Sequence changes in a minibinder against an Acinetobacter carbohydrate porin

The target was a carbohydrate porin from Acinetobacter.

Target sequence: TVSQWGARVKQQLNPEVAVQVGVYEFNPDNGNGKAEGQGWSLDTDHADGVTIPAEVVWTPKSLINGLPGSYRVGGMYNTADDIANQKDIATGEGKNRTFAGWLAIEQQLTSTGSGRQGLHSFANFTWHDRDTNKVDNSQQIGVKYIGLVDSQPNDILGLAVNRVHVNDRFADSRPSFDASAEYNIELNYSYNATKWLMLRPNLQYVINPGSSNQVDNALVLGLTTRVIF

Starting binder sequence: GKKKTLEITPFLYLEKDGVLLIIEIRLADEETGIELDMFFFFRRGRRPRPIARPVSALEQQEDAMAAALFQQALQKYQDALDQ

All structures and outcomes below are model-based predictions, and none has been tested experimentally.

According to the prediction, the P50N+E62L+Q83K variant bound about as well as the starting design, which was retained. Binder position 62, in the first helix, gave up salt bridges to target R200 and R226, and position 83 lost its hydrogen bond to target N85. Loop position 50 remained peripheral. The lost bonds were perhaps dispensable here, or offset by the other changes.

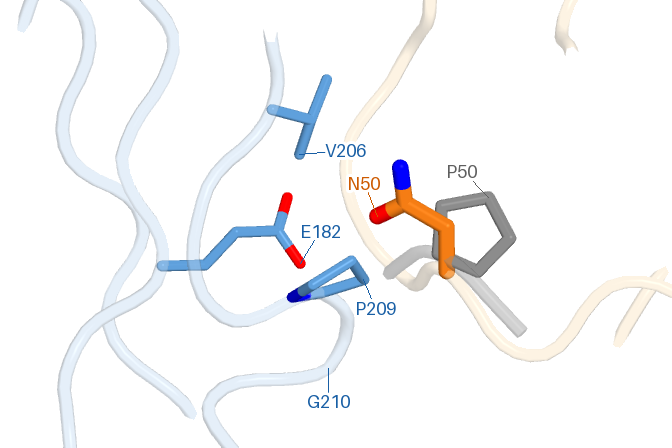
P50N near target E182, V206 and G210, with the old side chain in gray, the new one in orange and target residues in blue. Here and below, any dashes link polar atoms that lie close in one sampled model; only those that persist from model to model count as bonds in the text.

In our computational screen, Y13V+L14M+Q83Y was predicted to weaken binding and was discarded. In the binder's first strand, Y13 had covered target V206, A218 and V220, whereas the smaller valine reached only V220. M14 preserved the leucine's contacts, and Y83 found no steady partner. Reduced hydrophobic coverage may have contributed.

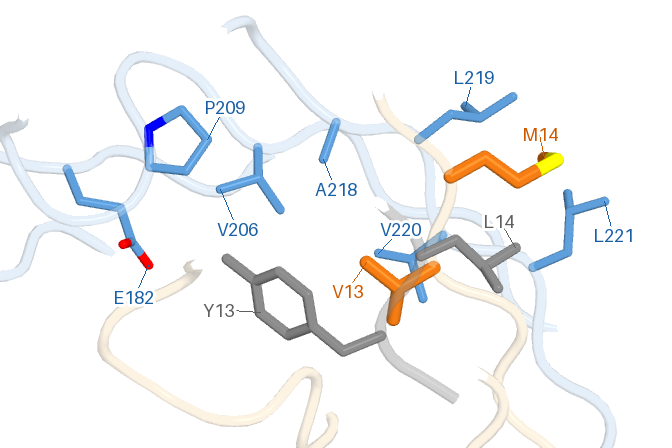
Y13V and L14M beside target V206, A218, L219, V220 and L221.

With A57S, the modelled complex strengthened, and this variant became the best design so far. At the start of the binder's first helix, serine kept the contact with target F122 and the backbone hydrogen bond to target E186, and its hydroxyl added a bond to that carboxylate. This plausibly explained the gain, which came despite lost contacts with target N124 and Q140 and altered backbone pairing along the binder's third strand.

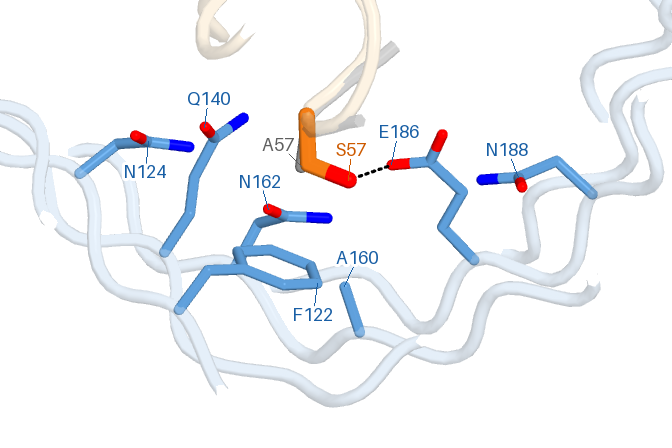
A57S among target F122, N124, Q140 and E186.

The K3M+L36I+V55I+A80I variant was predicted to bind worse than the best design so far and was dropped. Binder position 3 lost its contact with target I228, strand position 36 left target W5, and loop position 55 lost a backbone hydrogen bond to target Q140. Binder I80 gained contacts with target V2 and F26, apparently too little to compensate.

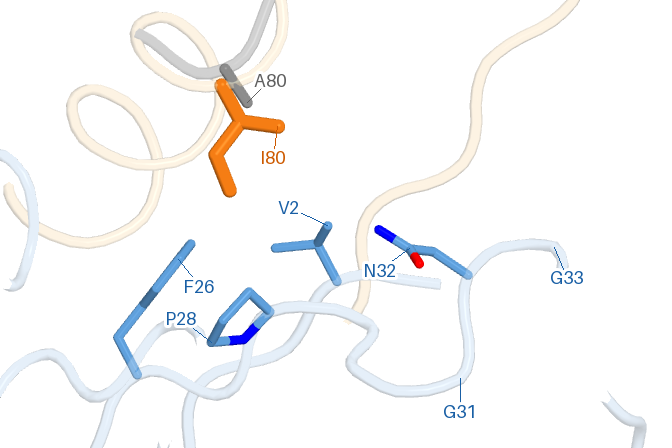
A80I near target V2, F26 and G31.

The screen predicted stronger binding for M38K+F39Y+K76Q, and all three changes were carried forward. In the binder's third strand, K38 only grazed target T1, V2 and S3, whereas methionine had rested against target W40, and Y39 kept the backbone pairing with V2. In the second helix, Q76 lay against target V2 and F26 and hydrogen-bonded to the backbone of N27. Binder D37 also gained a bond to target Q4. No single change could be credited.

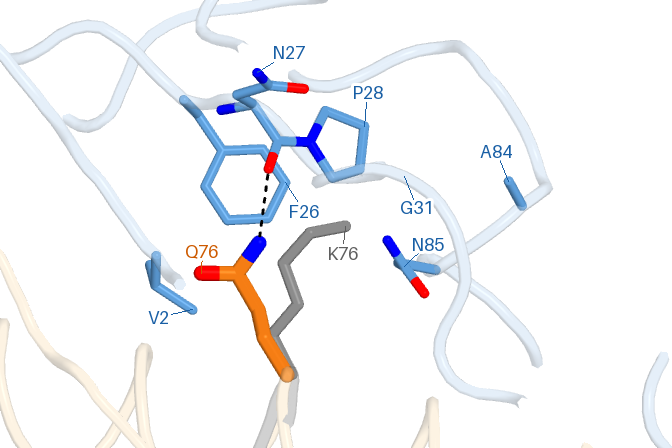
K76Q near target V2, F26, N27 and P28.

Owing to P10I+L36K+A52F+L58M, the computed complex strengthened, giving a new best design so far. Binder K36 retained contact with target W5 and added hydrogen bonds to target S3 and the backbone of G39. In the loop, F52 traded a backbone hydrogen bond for contacts with target V135 and V166, suitable partners for an aromatic ring. Binder M58 lay against target K144, I156 and R200, while I10 maintained pairing with target L223. Their individual contributions were not separated.

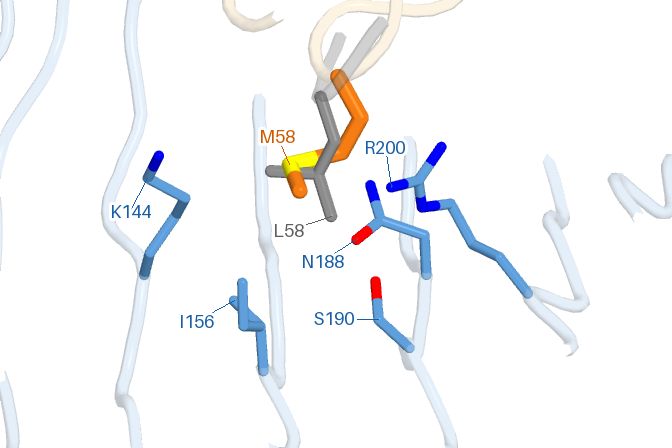
L58M among target K144, I156, N188 and R200.

According to the prediction, the M58E variant bound far worse, so methionine was kept. Glutamate still touched target I156 and R200 but lost K144, and the binder shifted. Although basic residues were close by, it formed no salt bridge. This site probably suited a nonpolar chain lying along the hydrocarbon portions of lysine and arginine.

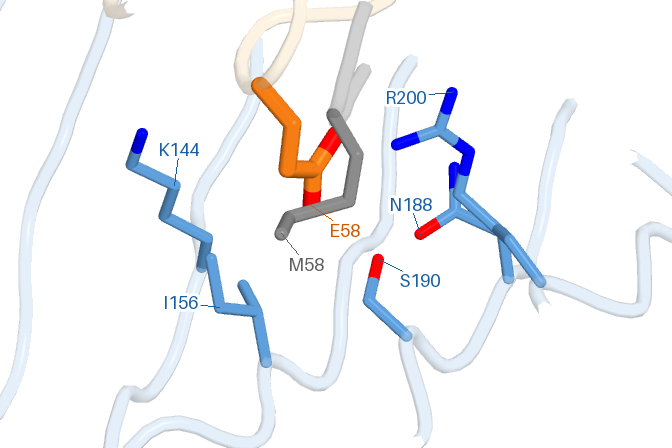
M58E near target K144, I156 and R200, with the old binder superimposed on the new pose.

In the screen, D37L+F40Q+M58H was predicted to weaken binding greatly and was discarded. Binder L37 kept its backbone pairing with target Q4 but could not reproduce aspartate's side-chain hydrogen bond. Q40 still touched target T1, while H58 retained only target I156, and the pose moved. This fitted a preference for a flexible nonpolar residue at position 58, although the other changes could share the blame.

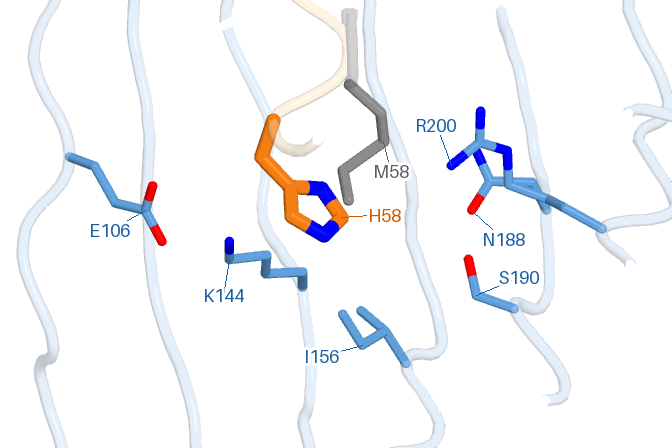
M58H near target K144, I156 and R200.

With E7H+L14A+R53M+L69W, the modelled complex weakened sharply, and the variant was dropped. In the binder's first strand, H7 lost the salt bridge to target R226, and A14 gave up the leucine's hold on target L219 and L221. Loop residue M53 exchanged contact with target V164 for a backbone bond to E182. In the second helix, W69 lost target Y24 and T51, perhaps because it was too bulky.

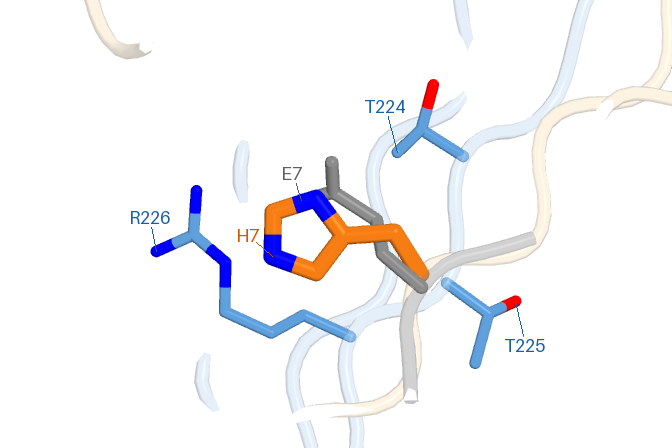
E7H beside target T224, T225 and R226.

The K38D variant was predicted to bind worse and was not kept. In the best design so far, binder K38 lay against target T1, S3 and W40, whereas aspartate made only a hydrogen bond to S3. Neighboring binder D37 also lost its side-chain bond to target Q4. A long side chain, able to reach the tryptophan, seemed to suit this position better than a short acidic one.

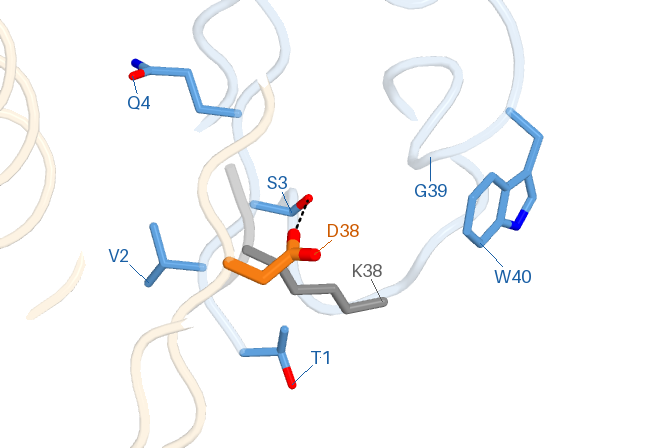
K38D near target T1, S3 and W40.

Our screen predicted much weaker binding for I10T+F11E+E62Y, which was discarded. Binder T10 preserved backbone pairing with target L223, and E11 still touched target V220 while adding a hydrogen bond to Q204. Binder Y62 lost the salt bridges to target R200 and R226, and the pose shifted. Because losing those bridges had been tolerated in the first step, the more polar first strand or the bulk of tyrosine may have mattered more.

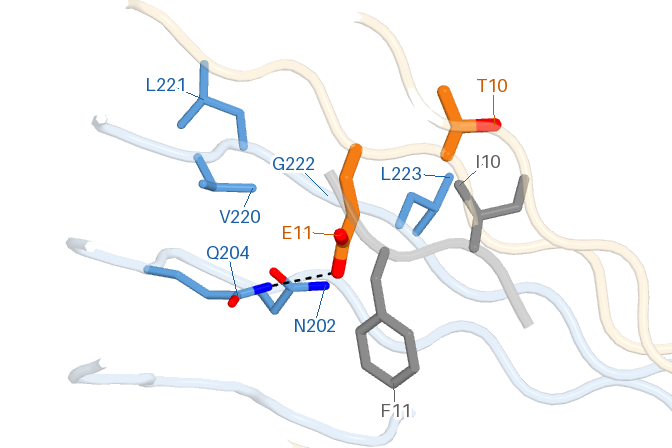
I10T and F11E near target Q204, V220 and L223, with the old binder superimposed on the new pose.

Owing to Q60K+Q61E+L69F+Q75R, the computed complex weakened greatly, and none of these changes was adopted. In the binder's first helix, E61 lost a hydrogen bond to the backbone of target I105 and placed a negative charge near target E106, a likely repulsion. In the second helix, R75 replaced bonds to the backbone of target T132 and K134 with one to N133. Binder K60 and F69 added contacts with target T126 and P53, respectively, without rescuing the variant.

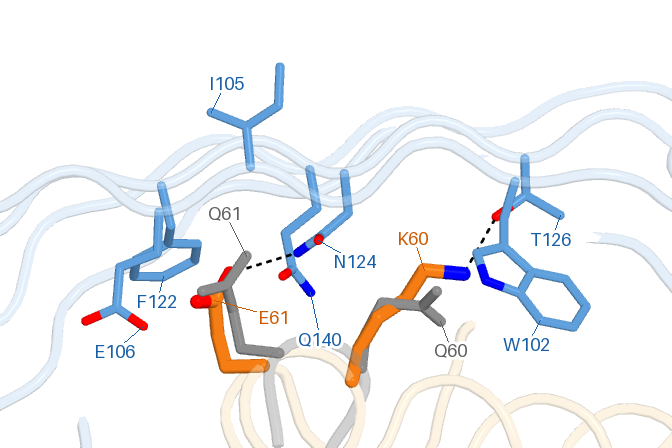
Q60K and Q61E near target I105, E106, N124 and T126.

According to the prediction, the I8D variant bound far worse, and isoleucine was retained. Binder I8 had paired through its backbone with target T225. The variant could not be placed reliably, so its contacts were unknown. Aspartate is charged and a poor strand former, and it may have disrupted this pairing.

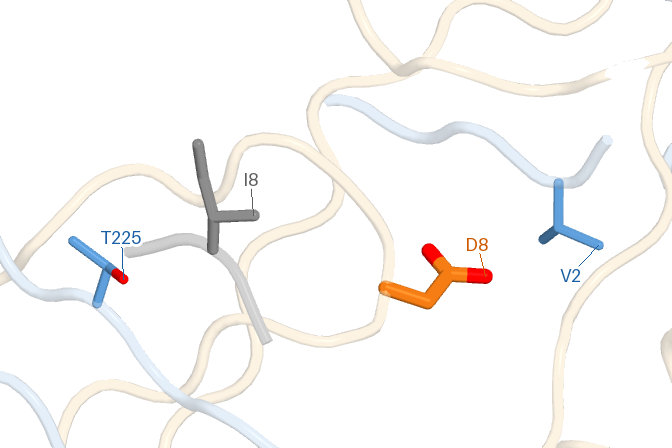
I8D near target V2 and T225, with the variant superimposed on the earlier design's pose.

In the screen, R47E was predicted to leave binding essentially unchanged, and the best design so far stood. Neither residue at this binder loop position made steady contact with the target, which probably explained why a charge reversal was tolerated.

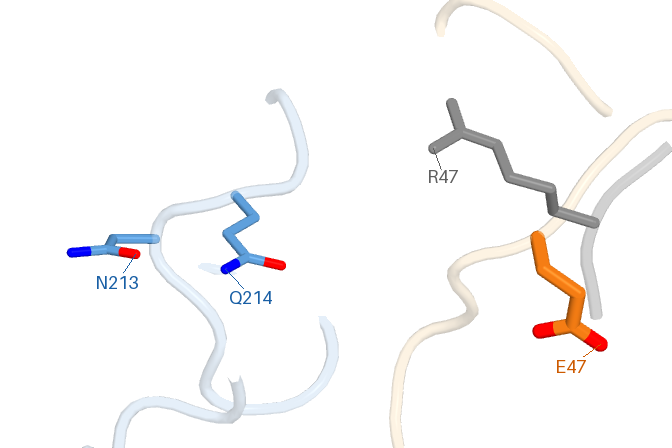
R47E near target N213 and Q214.

With K4R+E15S+E35S+Y39F, the modelled complex weakened, and the variant was dropped. Binder R4 and F39 preserved their contacts with target F229 and V2, respectively, and S15 settled against target A218. The clearest loss was in the third strand, where S35 kept backbone pairing with target G6 but gave up the salt bridge to R8 and the hydrogen bond to Y24. Serine was presumably too short to reach them.

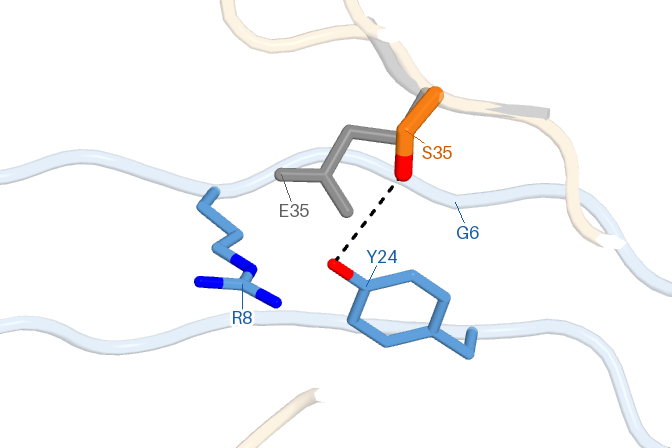
E35S near target G6, R8 and Y24.

The L6A variant was predicted to bind far worse and was discarded. Backbone pairing with target V227 survived, although binder K36, on another strand, lost contacts with target Q4 and G39. The local contacts did not explain so large an effect. Leucine may have supported the strand or the binder's fold.

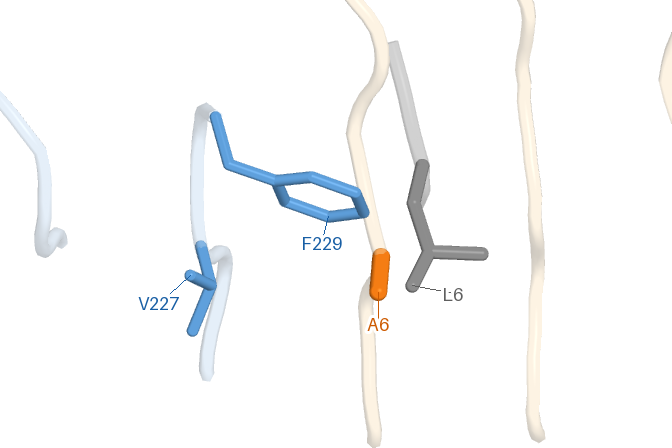
L6A beside target V227 and F229.

Our screen predicted that T5I+K38M+Y39F+R53N would weaken binding greatly, and it was not adopted. Binder position 5 moved from target I228 to R226, and position 53 left target V164. Binder M38 and F39 had no steady contacts in the shifted pose. Both had been present at the interface of earlier designs, so the loss probably reflected the combination of changes.

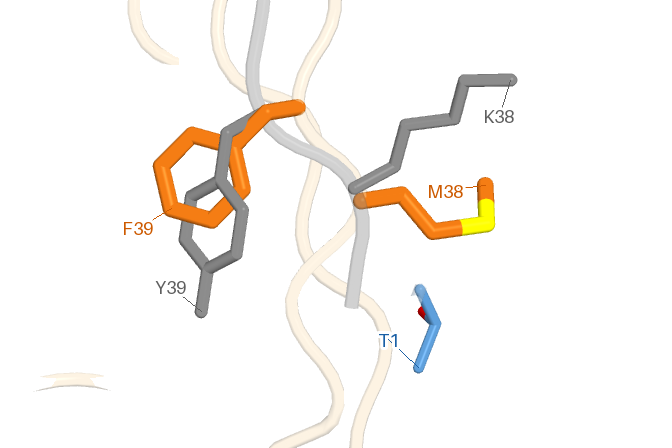
K38M and Y39F near target T1, with the old binder superimposed on the new pose.

The best design overall carried P10I+L36K+M38K+F39Y+A52F+A57S+L58M+K76Q. It had a confidently modelled interface and was predicted to bind far better than the starting design.

Final binder sequence: GKKKTLEITIFLYLEKDGVLLIIEIRLADEETGIEKDKYFFFRRGRRPRPIFRPVSSMEQQEDAMAAALFQQALQQYQDALDQ

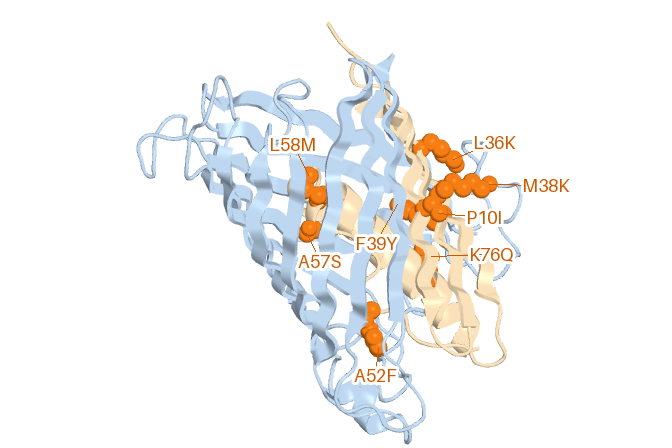
The final complex, with the target in pale blue, the binder in pale orange and side chains that differ from the start as orange spheres.

Overall, the predictions favored a binder that paired with both terminal strands of the target: binder positions 4–14 with target L219–F229, and positions 33–39 with target V2–R8. On the binder's first strand they favored large hydrophobic residues at positions 6 and 8. On its third strand they favored a long side chain, lysine, at position 38 near target W40. Between the paired edges, they favored serine at binder position 57 to bond with target E186, and a flexible nonpolar residue such as methionine at 58 against target K144, I156 and R200.

Evidence from combined changes was less certain. It supported bulky residues at binder positions 11, 13 and 14, acids at 7 and 35 facing target R226 and R8, lysine at 36, an aromatic ring at 52 and glutamine at 76. The predictions argued against acids at binder positions 8, 38 and 58 and against shortening L6, and more tentatively against an acid at 61 beside target E106.